# Designing a minibinder against a BrnT family toxin

The surface this binder covers spans the exposed side of several target strands and the helices and loops beside them, mixing aromatic, polar and charged side chains. The target is a BrnT family toxin from the Microgenomates group, possibly a single domain of it.

Target sequence: MGLSGKLVWDEWNKKHIKKHQVTVAEVEEVYNSKVITKQSYLGRTIILGRAKNGRLLTIIVSTEKQKQPYTVSARDMSKKERRYYYEQTQTHKTI

Starting binder, 68 residues: SNEDEEDDYRKVDDMIEEFAYDVKRARGNPKLARILRALRRLRRERKSIKSPAELLRIVKRILEENAQ

Predicted complex (target, then binder):
Amino acid sequence: MGLSGKLVWDEWNKKHIKKHQVTVAEVEEVYNSKVITKQSYLGRTIILGRAKNGRLLTIIVSTEKQKQPYTVSARDMSKKERRYYYEQTQTHKTI
Amino acid sequence: SNEDEEDDYRKVDDMIEEFAYDVKRARGNPKLARILRALRRLRRERKSIKSPAELLRIVKRILEENAQ
């Protein structure tokens, strides 16, 4: 299931993801790959995916009917998010 | 574990900061401003909240109940 539209970037969201040591390039790489999506609060979509170097990212976007997806945040997956991701991709790792 | 608790606090802080940006963009919306103040107070005081996981659930509920 592909996401459509180009991610919207501004000074705020670039600065925000930098706090999590995530680059725009990493977000774009994951966004354009095979990802798991789920709906979240305030009409946001949570995107869970893996970068080529194996980094597991959570990307949060906000979409409006007539707007391109705005990148609200991006960060490393939490433990609970990694568990969900592995369940959805049938990728299991020994603890 | 401590990692799980730090993850939950970080999520709460991120959600509040992200909502603060939404409130700034919606200048003049007193409902959203009141919600933001309540979230900040809840994060600061944490009265009767036993864990960051519980705090995270409460923050999500407040945002969901007051979203349009």

All structures and rankings here are computed predictions, and none has been confirmed by experiment.

The binder initially lays helix 1 across the site, while helix 3 touches target Y41 and L42. Each candidate applies swaps to the baseline, the best design so far, and is compared with it. Swaps always refer to binder residues.

## Candidate 1

Problem: How does the binder fare with Y21P in helix 1 plus L63A and A67N in helix 3?

Solution: It ranks lower, and no reliable complex is predicted. Binder Y21 had hydrogen-bonded to target D10 and rested against W12, while binder L63 and A67 lay by target L42. Proline removes the aromatic ring and tends to break helices, making it a plausible but unproven cause.

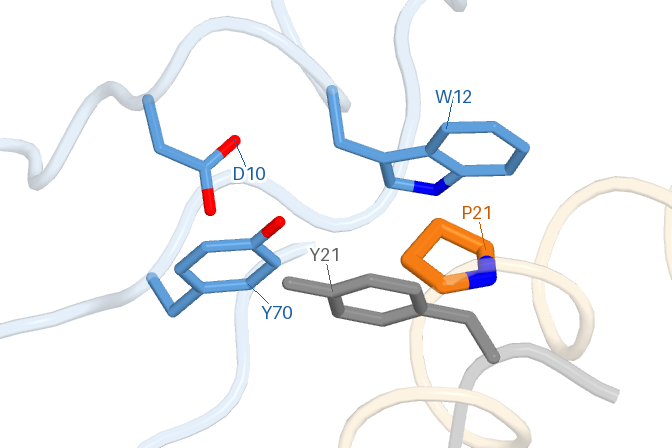
Y21P near target D10, W12 and Y70, with the old side chain gray, the new one orange and target residues blue. Only one of the repeated predictions is pictured each time, with dashes for its possible hydrogen bonds; some don't hold up in repeat predictions, and the text doesn't count them.

## Candidate 2

Problem: What does Y21K do on its own?

Solution: This candidate ranks lower and has no dependable pose. Lysine suits helices and could in principle pair with target D10, so the result suggests that tyrosine's ring against target W12 matters.

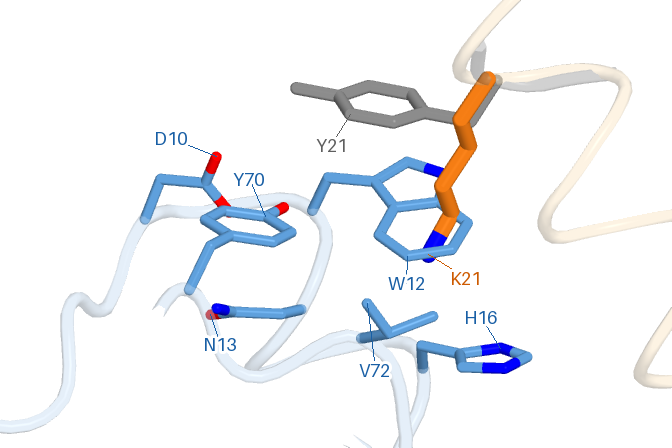
Y21K, laid onto the earlier pose, near target D10, W12, Y70 and V72.

## Candidate 3

Problem: What follows from reversing a helix 1 charge with E18R?

Solution: The ranking is lower, with the binder's placement uncertain. Binder E18 had hydrogen-bonded to target H16, Y41 and S73 and touched V72. Arginine is bulkier, cannot accept those bonds in the same way, and may be repelled by target R44.

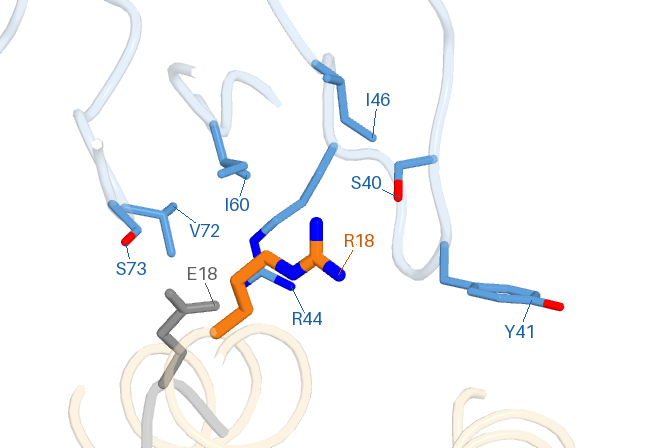
E18R near target Y41, R44, V72 and S73.

## Candidate 4

Problem: Does shortening an acid in helix 3, through E64D, matter?

Solution: Yes, it ranks far higher and becomes the baseline. Binder D64 keeps glutamate's contact with target Y41 and adds a hydrogen bond to the backbone of target L42. Binder K60 and L63 settle against target Y41 and L42 respectively, and binder D8 pairs with target K80. The shorter acid probably lets helix 3 sit closer.

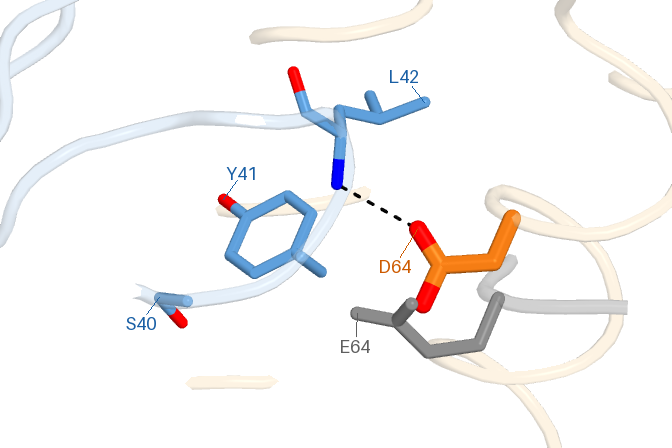
E64D beside target S40, Y41 and L42.

## Candidate 5

Problem: How do K24Y in helix 1 and I58R in helix 3 fare together?

Solution: The pair ranks higher, and both swaps carry forward. Binder K24 had no lasting contact, whereas Y24 hydrogen-bonds to target D10 and lies against W12. Position 58 stays out of the interface, making tyrosine the likelier contributor, though it is not tested alone. The pose also shifts, pairing binder E3 with target R83 and binder D4 with target K80.

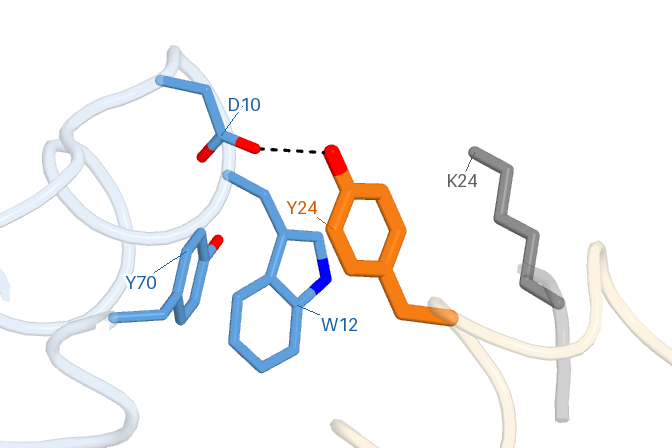
K24Y near target D10, W12 and Y70.

## Candidate 6

Problem: What comes of R10A and E18S in helix 1, with L32M in helix 2?

Solution: The ranking is about level, so the baseline stays. Alanine removes a positive charge beside target R75, and binder E6 and D7 gain contacts with target S78. Serine gives up E18's salt bridge to target R44, hydrogen bond to S40 and packing against L42 and I60, keeping a backbone hydrogen bond with R44. Position 32 makes no lasting contact. Gains and losses may cancel.

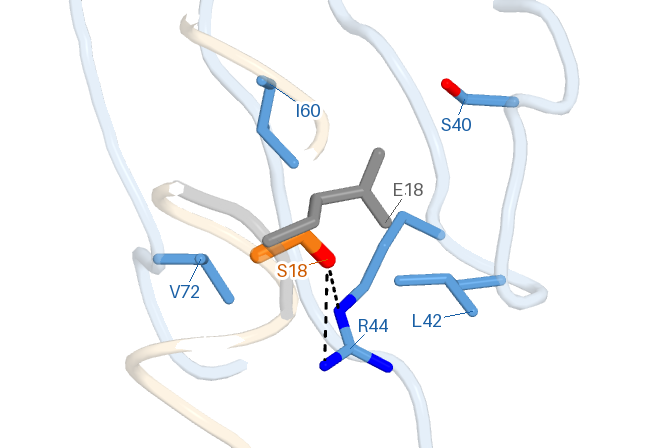
E18S near target S40, L42, R44 and I60.

## Candidate 7

Problem: What happens when E17D shortens an acid in helix 1?

Solution: The design ranks far lower. Binder E17 had hydrogen-bonded to target H16, H20 and S73. Aspartate still touches H16 and gains a salt bridge to target K19, but loses those hydrogen bonds, apparently a poor exchange in this setting.

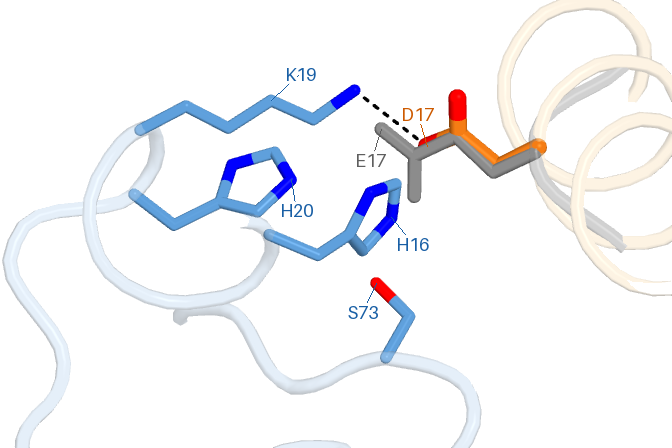
E17D among target H16, K19, H20 and S73.

## Candidate 8

Problem: Where does R10A combined with D22L, both in helix 1, rank?

Solution: Far lower, and the prediction finds no trustworthy arrangement. Leucine cannot replace binder D22's salt bridge to target R44. Since R10A was tolerated in candidate 6, suspicion falls on D22L, although no candidate isolates it.

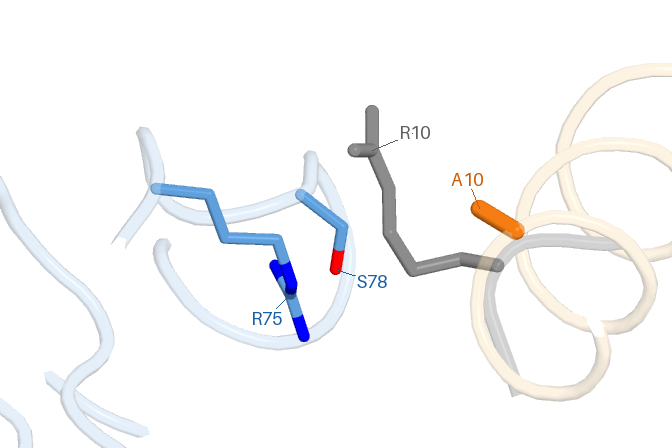
R10A near target R75 and S78.

## Candidate 9

Problem: What results from R10A and E17D together with the loop swap N29S?

Solution: This combination ranks higher, and all its swaps join the baseline. Binder D17 now hydrogen-bonds to target H16 and S73 while also pairing with K19. Alanine again removes the like charge beside target R75, and binder E6 and D7 again engage target S78. Position 29 has no lasting contact. Removing arginine may let the helix settle where aspartate can reach its partners, but the credit cannot be divided.

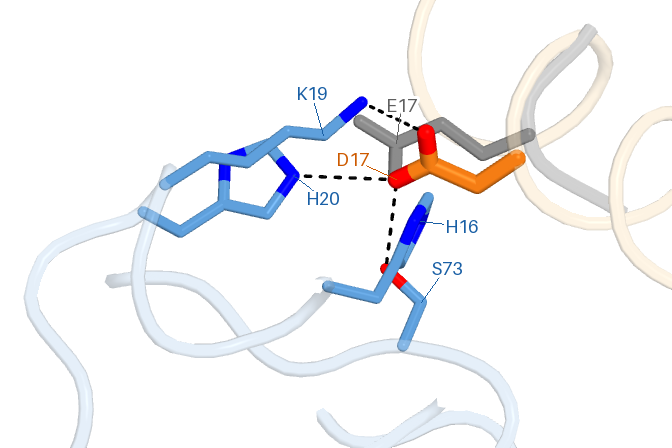
E17D among target H16, K19, H20 and S73.

## Candidate 10

Problem: What is the effect of A20G in helix 1 with D64E in helix 3?

Solution: The candidate ranks far lower. Binder E64 loses aspartate's hydrogen bond and packing with target Y41, and the binder's salt bridges to target K80 and R83 disappear. Position 20 only grazes target W12 either way, though glycine may loosen the helix. The result fits the preference for aspartate in candidate 4.

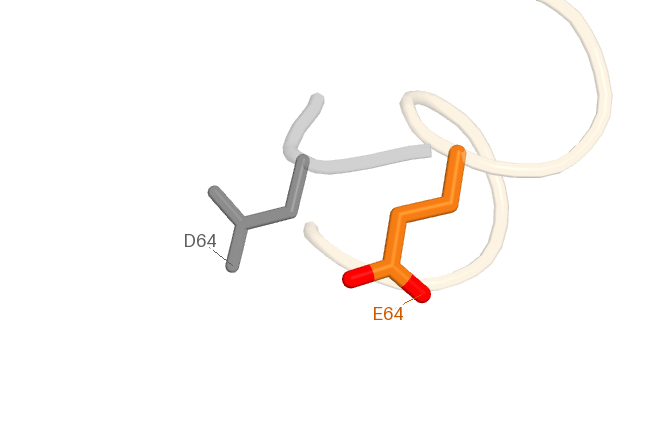
D64E, with the old binder laid onto the new pose and no target residue near enough to draw.

## Candidate 11

Problem: How does D64E fare alongside D4Y, near the start of helix 1?

Solution: It ranks far lower, with no convincing pose. Tyrosine removes the charge that paired binder D4 with target K80, while D64E alters the contact with target Y41. Either or both could be responsible.

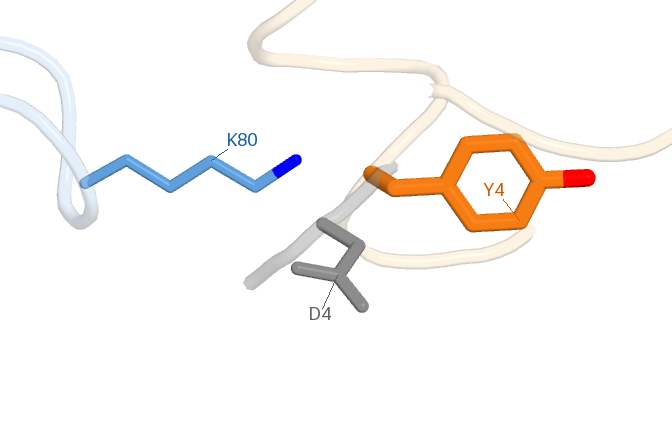
D4Y beside target K80.

## Candidate 12

Problem: What does exchanging rings through Y24H do?

Solution: The ranking hardly moves, and Y24 is retained. Histidine still lies against target W12 but loses the hydrogen bond to target D10. Ring packing therefore seems more important here than that bond.

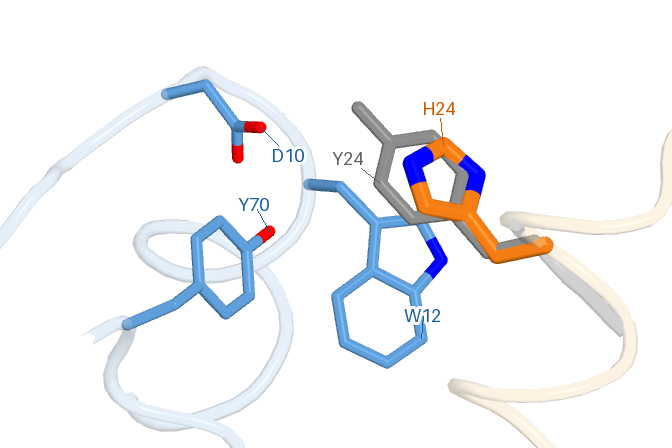
Y24H near target D10, W12 and Y70.

## Candidate 13

Problem: Does lengthening a helix 1 acid with D7E change the ranking?

Solution: Not appreciably, so D7 stays. Both acids hydrogen-bond to target S78, touch K80 and sit near the like charge of E81. Binder E3 gains a contact with target K80, to no evident benefit.

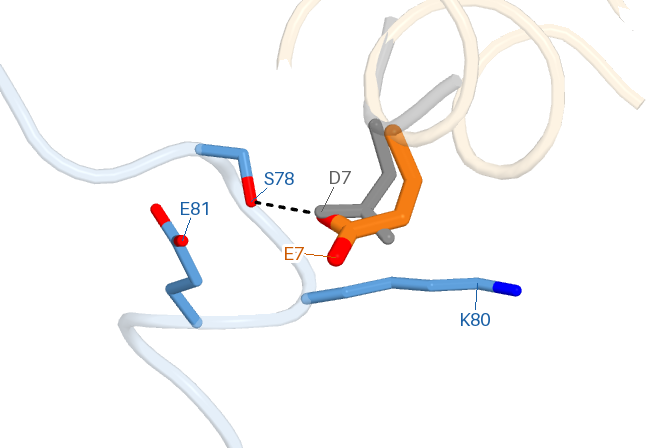
D7E near target S78, K80 and E81.

## Candidate 14

Problem: How does the larger side chain of A10I fare in helix 1?

Solution: It ranks far lower. Alanine only brushed target R75, whereas isoleucine presses against R75 and S78, and binder D7 loses its hydrogen bond to target S78. The branched side chain may crowd this polar patch, so added contact need not help.

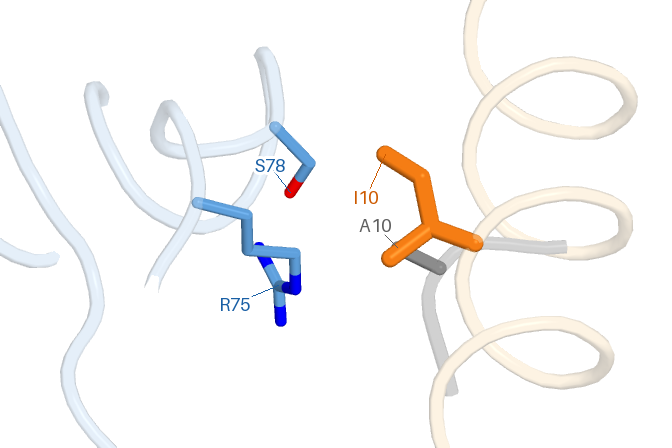
A10I beside target R75 and S78.

## Candidate 15

Problem: What happens with A10S and D64R together?

Solution: The ranking falls far lower. Serine, like alanine, scarcely touches the target. Arginine loses binder D64's hold on target Y41, and binder R25 loses its salt bridge to target E64. D64R looks the likelier cause, though it is not isolated.

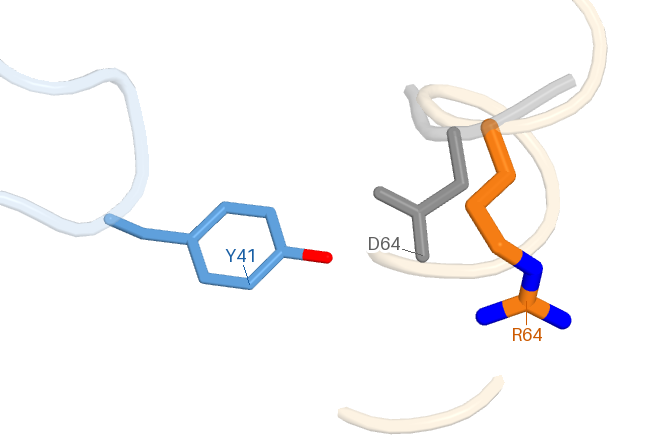
D64R near target Y41.

## Candidate 16

Problem: Where do the helix 1 swaps Y21E and Y24K leave the design?

Solution: It ranks far lower. Binder Y21 had nestled among target W12, R44, S62, Y70 and V72, and glutamate keeps only W12. Binder K24 has no lasting contact. The pose shifts and salt bridges to target K80 and R83 vanish, suggesting that the rings help position the whole helix.

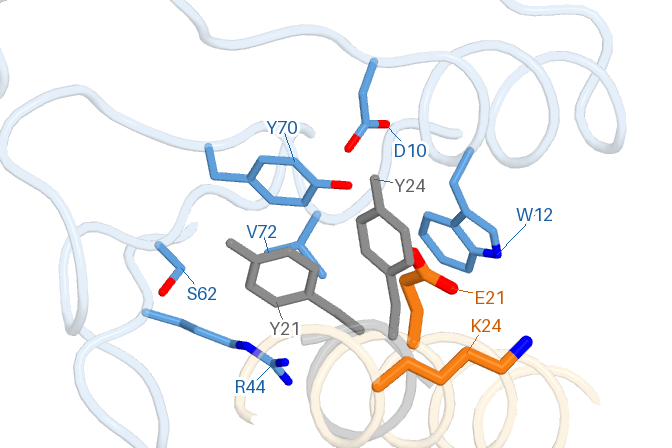
Y21E and Y24K near target D10, W12, R44, S62, Y70 and V72.

## Candidate 17

Problem: What if Y24K is paired with A10Q?

Solution: The pair ranks far lower. Lysine touches target W12 and forms a salt bridge with target D10, while glutamine rests against target R75, so local contacts do not readily explain the drop. Farther away, binder D64 loses its hydrogen bond to target Y41. Added bulk at 10 or the missing ring at 24 may be to blame.

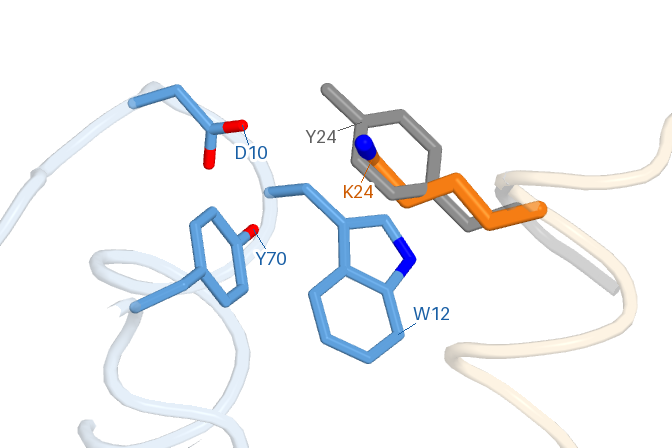
Y24K near target D10, W12 and Y70.

## The final design

Candidate 9 is the best overall, carrying R10A, E17D, K24Y, N29S, I58R and E64D. It ranks far higher than the start, and its interface is predicted with confidence.

Final sequence: SNEDEEDDYAKVDDMIDEFAYDVYRARGSPKLARILRALRRLRRERKSIKSPAELLRRVKRILDENAQ

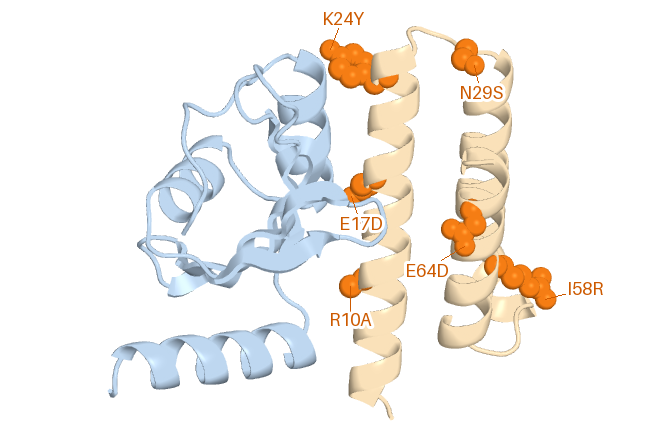
The final complex, with the target pale blue, the binder pale orange and side chains that differ from the start as orange spheres.

## What this target wants

The predictions favor aromatic side chains around target W12: tyrosine at binder position 21, and tyrosine or histidine at 24. On helix 3 they favor a short acid, binder D64, against the target's Y41 and L42 loop.

Acids along helix 1 complement the target's positive charges. Binder E3 and D4 meet target R83 and K80, binder D14 meets target R75, and binder E18 and D22 meet target R44. Either acid serves at position 7. Position 17 favors an acid that can hydrogen-bond to target H16 and S73, with aspartate ranking higher only in company with R10A and N29S. Alanine at 10 appears to leave room beside target R75.

The predictions argue against losing the ring at 21, arginine at 18, isoleucine at 10 and longer side chains at 64. Less certainly, because other swaps accompanied them, they also disfavor lysine at 24 and removing the acids at 4 and 22.